Substitutions in a minibinder designed against the UPF0235 protein CMI59_09585 from Parvibaculum

Target sequence: MRPPLPGDLPVRRAPDGVLVALKVTPKSGANRIEGLVGDGDGTRLRLRVTAAPEKGKANEAVMKLVAKAWGLPKSSLSIASGETAPLKMLLVRGDSAVLEEDIAAYIRGLS

Starting binder, 90 residues: QEEKKIEKYLKQMRFILRISNHLVENSEGINEDDIKELIAIQKRRFRKFLRMYRRSKLSSEVRQEIREAIIELIKLLRRFRRVLKRKERQ

A model of the two together, with the target as the first chain:
Amino acid sequence: MRPPLPGDLPVRRAPDGVLVALKVTPKSGANRIEGLVGDGDGTRLRLRVTAAPEKGKANEAVMKLVAKAWGLPKSSLSIASGETAPLKMLLVRGDSAVLEEDIAAYIRGLS
Amino acid sequence: QEEKKIEKYLKQMRFILRISNHLVENSEGINEDDIKELIAIQKRRFRKFLRMYRRSKLSSEVRQEIREAIIELIKLLRRFRRVLKRKERQ
């Protein structure tokens, strides 16, 4: 039996890794990966960062938080879209099949 | 309840170990500073696991899971150190 929401997971393959759909809340009390949230057109992984939203500070905090939480080098991460918006796509470089499977399993374990 | 929180920690650590081992297999694209940072992070995790292992109030199942995670972390640290040594010679 498949999980009921494969199309609702915020992870999909890309040629050079995976894309993770994020909803980022800046100026929070802590840096934290929280869980899944709905967003009009799909599901996103909610992140909270203490950094301000301007001048790329939130983007740097996002990459730092994810790199630390997932044991990845920061150089494997980049913001593929939404550089100035709370709805962002994070590119995680690597083997796309392996990363998709592992990150999806991590996300399912959040709930 | 305490064991369930520890099990969640262990599940997260197993995910990190899986991801990190895949990275070390493709280490040509990882720069020296990233490897040093990853080693430092994993060393801090090793110390945390060692303290958890020394606590006597865990079930034998949880203690075994911690032991396995420690072994895998030591293996990962050795692999990262070998990669770092290769890059330092270049």

The site comprised two target helices, one bearing K68 to W70 and the other V98 to L110, together with the G71, L72, P73 loop and nearby S75. Binder helix 1 lay across W70, L72, D102 and Y106, while helix 2 ran alongside the stretch from K68 to S75. All structures and binding effects here were computed, and none was measured in an experiment. Each mutant was compared with the parent, meaning the best design up to that point.

L23T, in helix 1, was predicted to boost binding greatly. The leucine had rested on target L72 and P73, whereas threonine kept only P73. Elsewhere, binder D34 and R45 gained hydrogen bonds to the backbone of target S75 and A69, respectively. The smaller side chain may have let helix 2 settle closer to the target. This mutant became the parent.

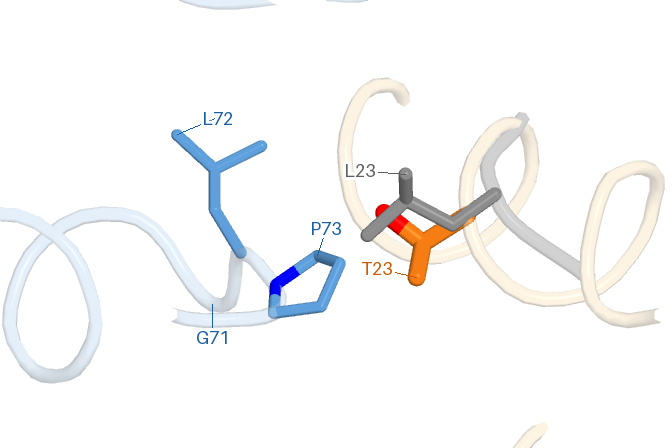
L23T beside target G71, L72 and P73, with the old side chain gray, the new one orange and target residues blue. The close-ups each come from a single predicted structure, whose polar contacts are dashed; the text follows the consensus of the predictions, so the two can differ.

D34Y, in helix 2, was a far poorer predicted binder. The aspartate had lain against target P73 and hydrogen-bonded to S75, including its backbone. With tyrosine, the complex could not be modelled reliably. A bulky ring was probably a poor substitute for a compact hydrogen-bond acceptor, and D34 stayed.

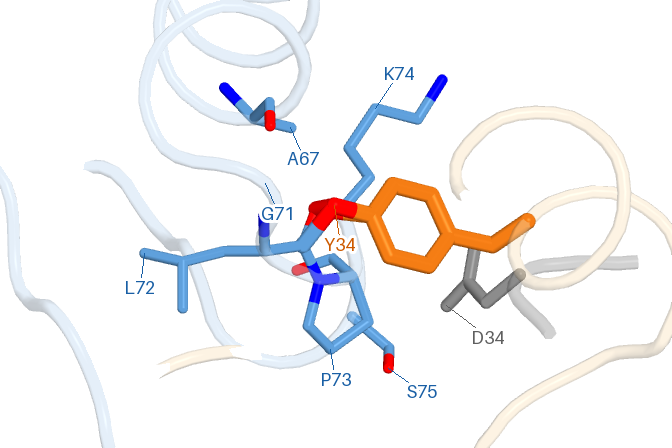
D34Y near target P73, K74 and S75.

R18N, in helix 1, was predicted to diminish binding. The parent's arginine formed salt bridges with target E101 and D102, but asparagine only grazed D102. Being short and neutral, it presumably could not complement this acidic patch, and it was not kept.

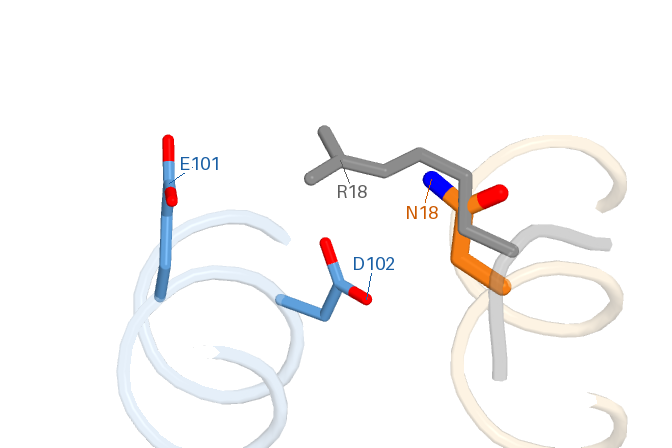
R18N with target E101 and D102.

R18K/I19Y/I30M/I41V was predicted to be severely damaging and was dropped. Besides the salt bridges of R18, it altered three nonpolar contacts: I19 of helix 1 on target L72 and D102, I30 of the connecting loop on P73, and I41 of helix 2 on K68. No dependable binding geometry emerged. Tyrosine may have crowded position 19, but the four effects could not be separated.

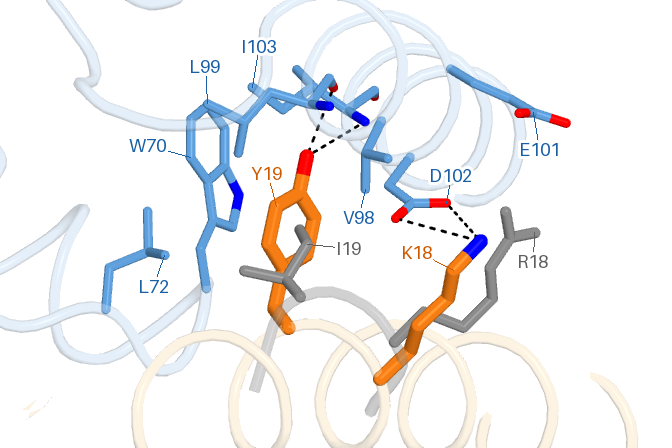
I19Y and R18K among target W70, L72, L99, E101 and D102.

S20N, in helix 1, gave a better predicted binder. Serine had scarcely reached target W70 and G71. Asparagine hydrogen-bonded to the backbone of both and sat against G71, suggesting that the longer amide bridged a gap the hydroxyl could not. Binder K8 also gained contact with target L110, and I41 with G71, while I19 left L72. S20N was carried forward.

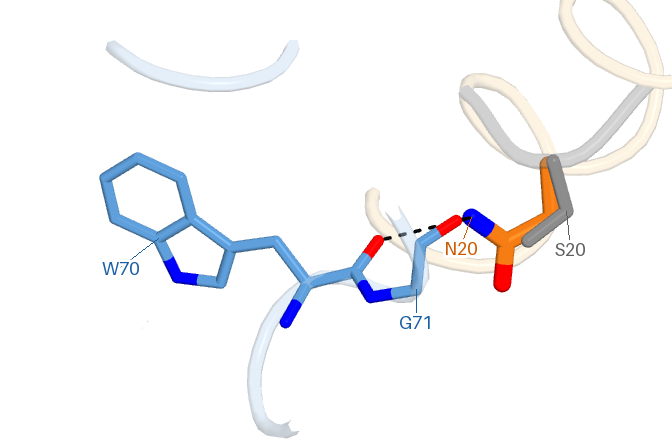
S20N with target W70 and G71.

T23E was predicted to diminish binding sharply. Threonine had sat against target P73, and with glutamate the binder's placement became uncertain. A long, charged side chain was probably costly to bury against this nonpolar loop. Since leucine had also fared worse than threonine, the position seemed to suit something small and uncharged. T23 remained.

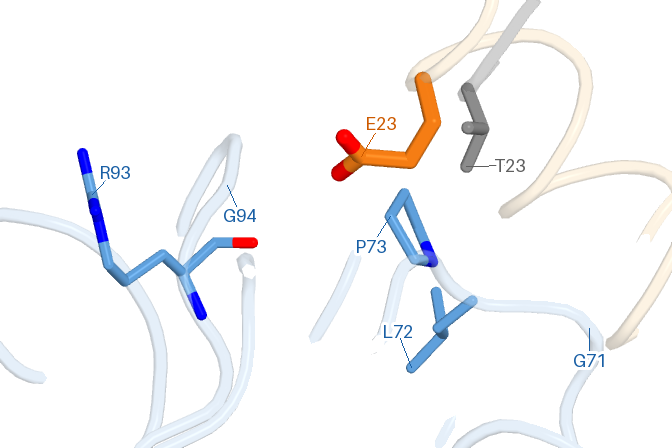
T23E near target G71, L72, P73 and R93.

K8R, early in helix 1, was predicted to be tolerated, with no real gain. Lysine had touched target L110 and hydrogen-bonded to its backbone, while arginine merely brushed G109. Those contacts at the edge of the site apparently contributed little. The parent kept its lysine.

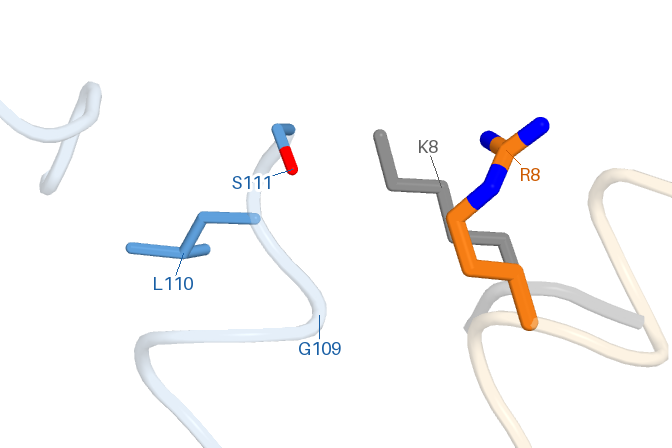
K8R by target G109, L110 and S111.

I16L, in helix 1, was predicted to be advantageous and joined the parent. Both isomers nestled against target W70 and Y106, and binder K8 ceased to lean on L110, so the contacts did not explain the gain. Leucine may have fitted the aromatic rings better, or helped through its greater preference for helices.

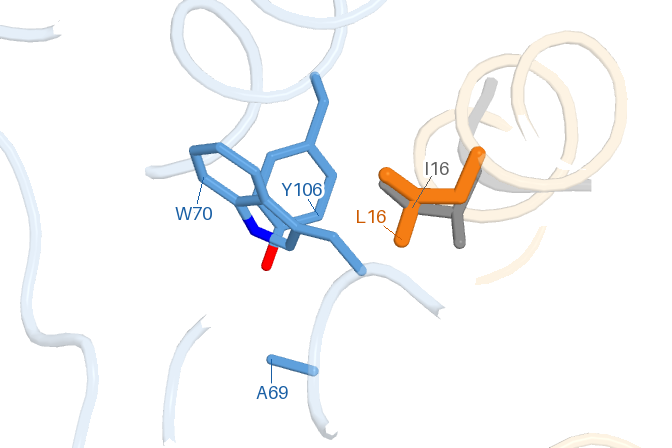
I16L with target A69, W70 and Y106.

I19V/L38F/I41V/R44K was a much poorer predicted binder and was discarded. In the parent, I19 lay against target L99, D102 and I103. On helix 2, L38 covered target G71, L72 and P73, I41 met K68 and G71, and R44 sat near the like-charged K68. The mutant had no well-defined position on the target. Shrinking two nonpolar side chains while enlarging another may have spoiled the fit, though no single substitution could be blamed.

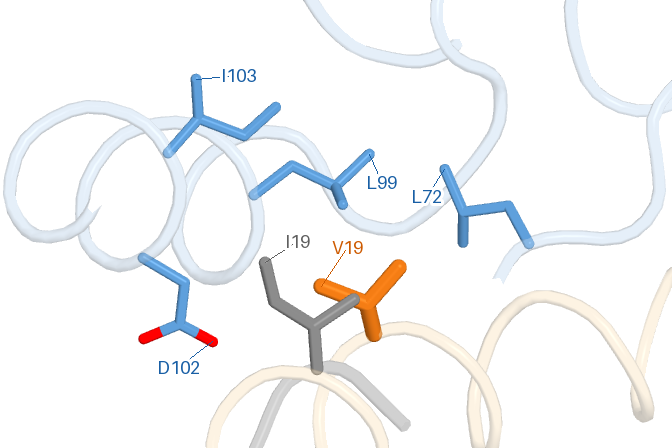
I19V among target L72, L99, D102 and I103.

I30V, in the loop, left predicted binding essentially unchanged and was not adopted. Valine touched target P73 just as isoleucine had, so the extra methyl group seemed dispensable. Binder R18 lost its salt bridge to target E101 at no evident cost, hinting that D102 was its more important partner.

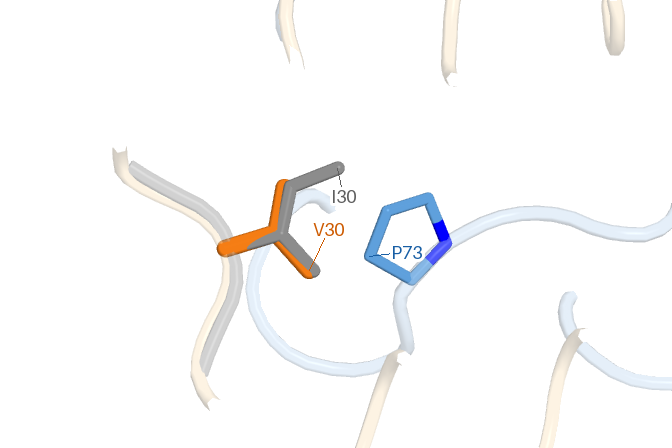
I30V next to target P73.

R18Y was predicted to be highly damaging. It removed the charge that had paired with target E101 and D102, and the model no longer placed the binder with any certainty. Together with R18N, this suggested a need for a long, positively charged side chain, with the ring's bulk perhaps adding to the penalty. Arginine was retained.

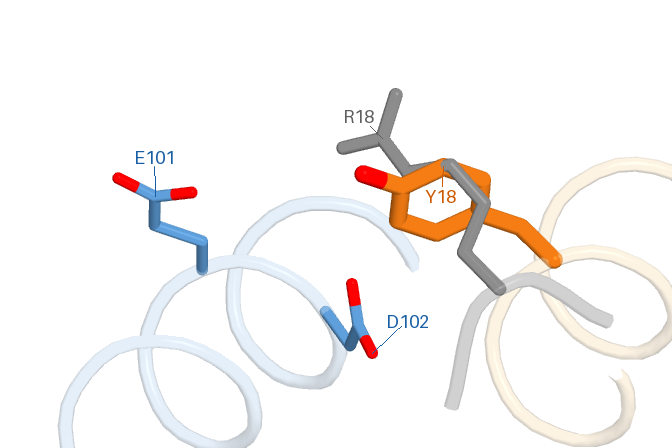
R18Y with target E101 and D102.

L38I was predicted to be tolerated, neither helping nor hurting appreciably. Isoleucine gave up the contact with target G71 but still covered L72 and P73. An aliphatic side chain of this size appeared sufficient, whatever its branching. The parent was unchanged.

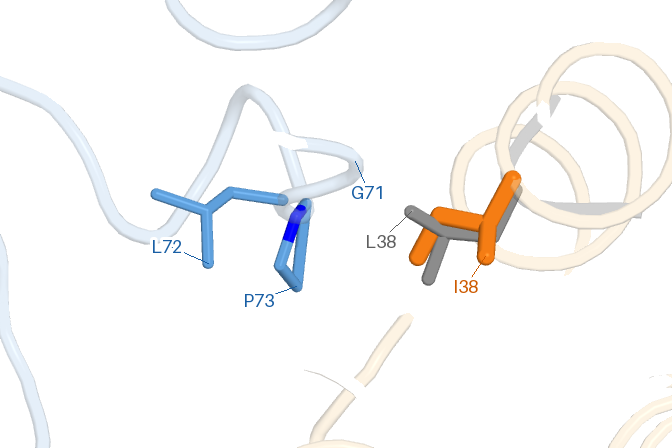
L38I against target G71, L72 and P73.

F15L/I19Y/L38S/R45K was predicted to diminish binding heavily and was set aside. F15, in helix 1, had lain on target D102, A105 and Y106, I19 and L38 had supplied the nonpolar contacts described above, and R45, in helix 2, had hydrogen-bonded to the backbone of target A69. No reliable complex was obtained. Both mutants containing I19Y fared badly, but each carried other substitutions that could have been responsible.

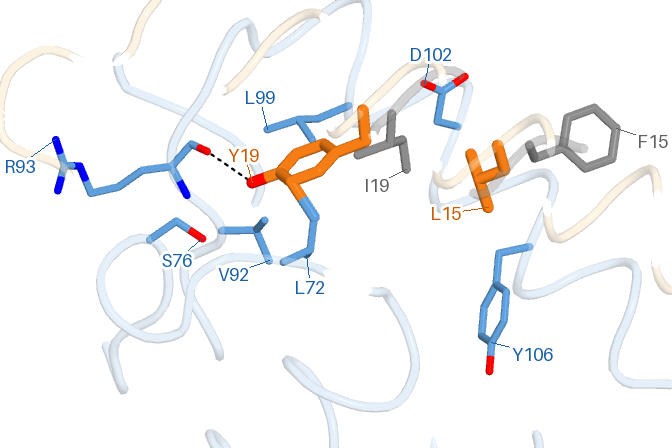
I19Y and F15L near target L72, L99, D102 and Y106.

K11L, in helix 1, made no appreciable difference to predicted binding. Neither lysine nor leucine held a lasting contact with the target, which probably explained why exchanging a charge for a hydrophobic group mattered so little. It was not taken up at this point.

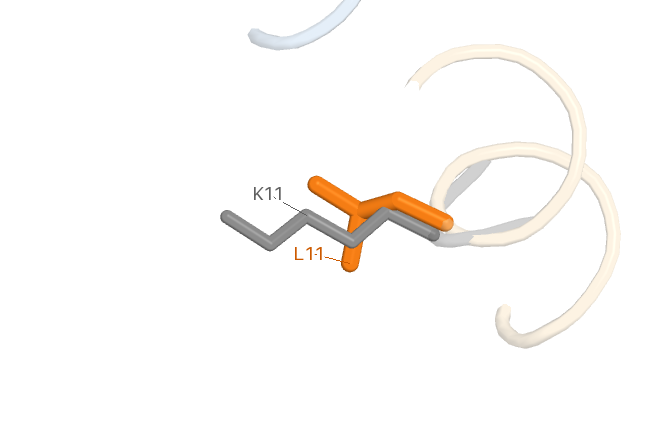
K11L, with no target residue close enough to be drawn.

F15M yielded a poorer predicted binder. Of the ring's partners, target D102, A105 and Y106, methionine kept only A105. Binder Q12 also lost its packing against target G109, and R18 its salt bridge to E101. The flexible side chain may have seated this part of helix 1 less well, and the parent stood.

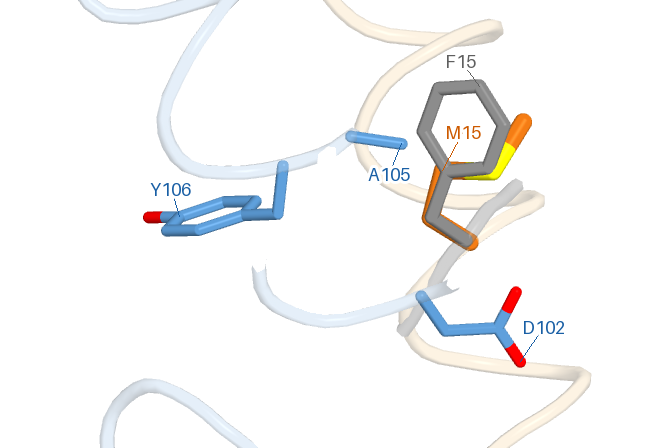
F15M with target D102, A105 and Y106.

K8S/Q12P/L16Q/H22R, all in helix 1, was predicted to be very damaging. K8 had hydrogen-bonded to the backbone of target G109 and S111, Q12 had engaged Y106 and G109, L16 had rested on W70 and Y106, and H22 on V98. The mutant's docking was unresolved, and it was rejected. Proline could have disrupted the helix, and polar glutamine could have suited the aromatic patch poorly, but neither was tested alone.

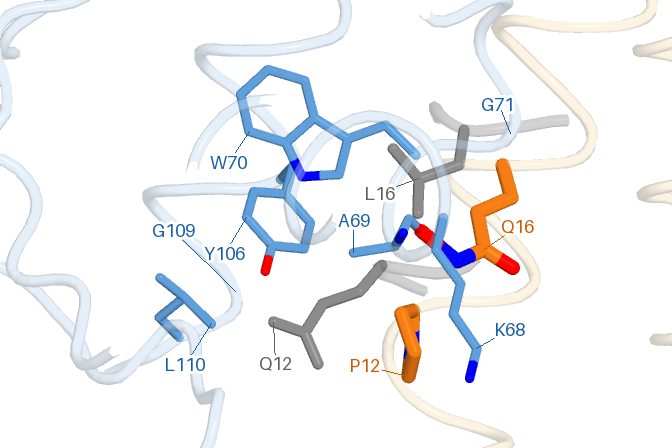
L16Q and Q12P near target A69, W70, Y106 and G109.

K11L/F15A/A40E/A69I was predicted to boost binding and became the parent. Binder positions 11, 40 (helix 2) and 69 (helix 3) had no persistent target contact before or after. A15 still touched target D102 and A105 but not Y106. Binder D34 gained a hydrogen bond to the backbone of target K74, while R18 lost its bridge to E101. K11L alone had been neutral, and the source of the gain remained unclear. A ring at position 15 was evidently not required in this background, so the F15M result was unlikely to be a simple matter of lost bulk.

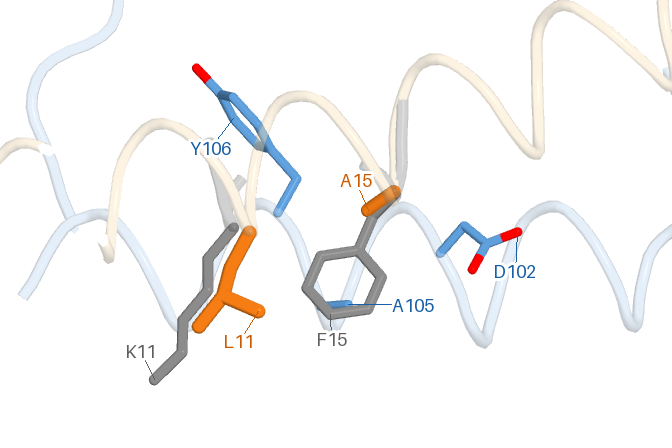
F15A and K11L, with target D102, A105 and Y106.

L38S was a far poorer predicted binder and was not kept. Leucine had covered target G71, L72 and P73, which serine hardly reached. Binder D34 lost its hydrogen bond to the K74 backbone, and A15 shifted from target D102 to Y106. New contacts from binder Q12 to the G109 backbone and from I19 to L72 did not compensate. Given that isoleucine had been tolerated, the likely cause was the loss of hydrophobic cover over the loop.

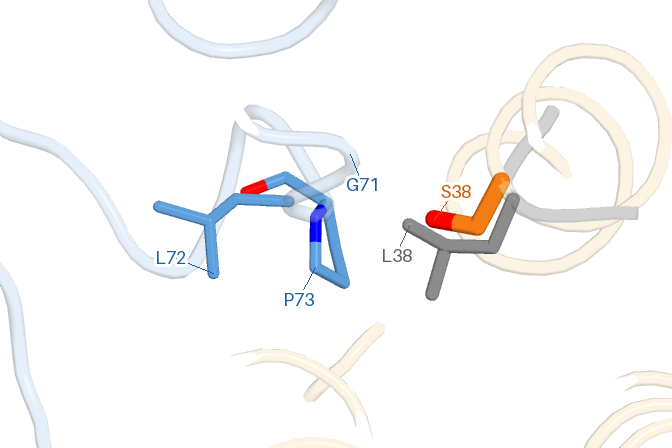
L38S with target G71, L72 and P73.

The best design overall combined K11L/F15A/I16L/S20N/L23T/A40E/A69I. It was a far better predicted binder than the starting design, and its interface was modelled with confidence.

Final binder: QEEKKIEKYLLQMRALLRINNHTVENSEGINEDDIKELIEIQKRRFRKFLRMYRRSKLSSEVRQEIREIIIELIKLLRRFRRVLKRKERQ

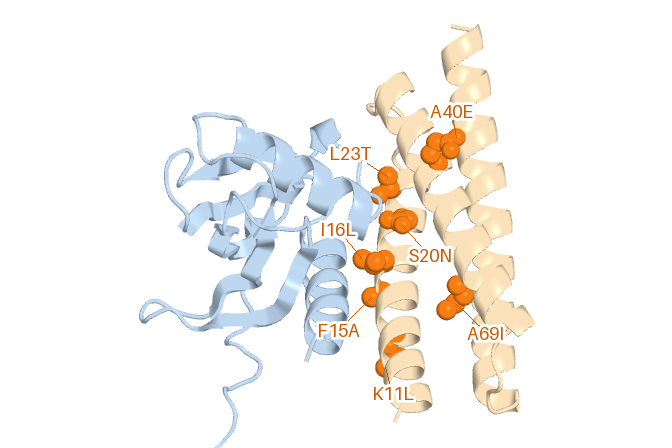
The final complex, with the target pale blue, the binder pale orange and side chains that differ from the start as orange spheres.

The predictions favored a binder that fitted closely around the target's W70 to S75 stretch. That meant a small, uncharged threonine at binder position 23 against P73, leucine or isoleucine at 38 over L72 and P73, and isoleucine or valine at 30. Polar groups were favored where they could meet the target's backbone, with asparagine at 20 for W70 and G71 and aspartate at 34 for K74 and S75. Leucine at 16 suited the target's W70 and Y106, and arginine at 18 suited D102. Binder Q12, I19, H22, I41 and R45 also lined the interface, but were changed only in groups, so their individual needs stayed uncertain. Positions 8 and 11 appeared permissive.

The predictions disfavored glutamate at 23, tyrosine at 34, serine at 38, and asparagine or tyrosine at 18. At 15, methionine fared worse than phenylalanine, although alanine was accommodated alongside other substitutions. Every mutant that altered several contacting side chains at once was predicted to bind far more weakly.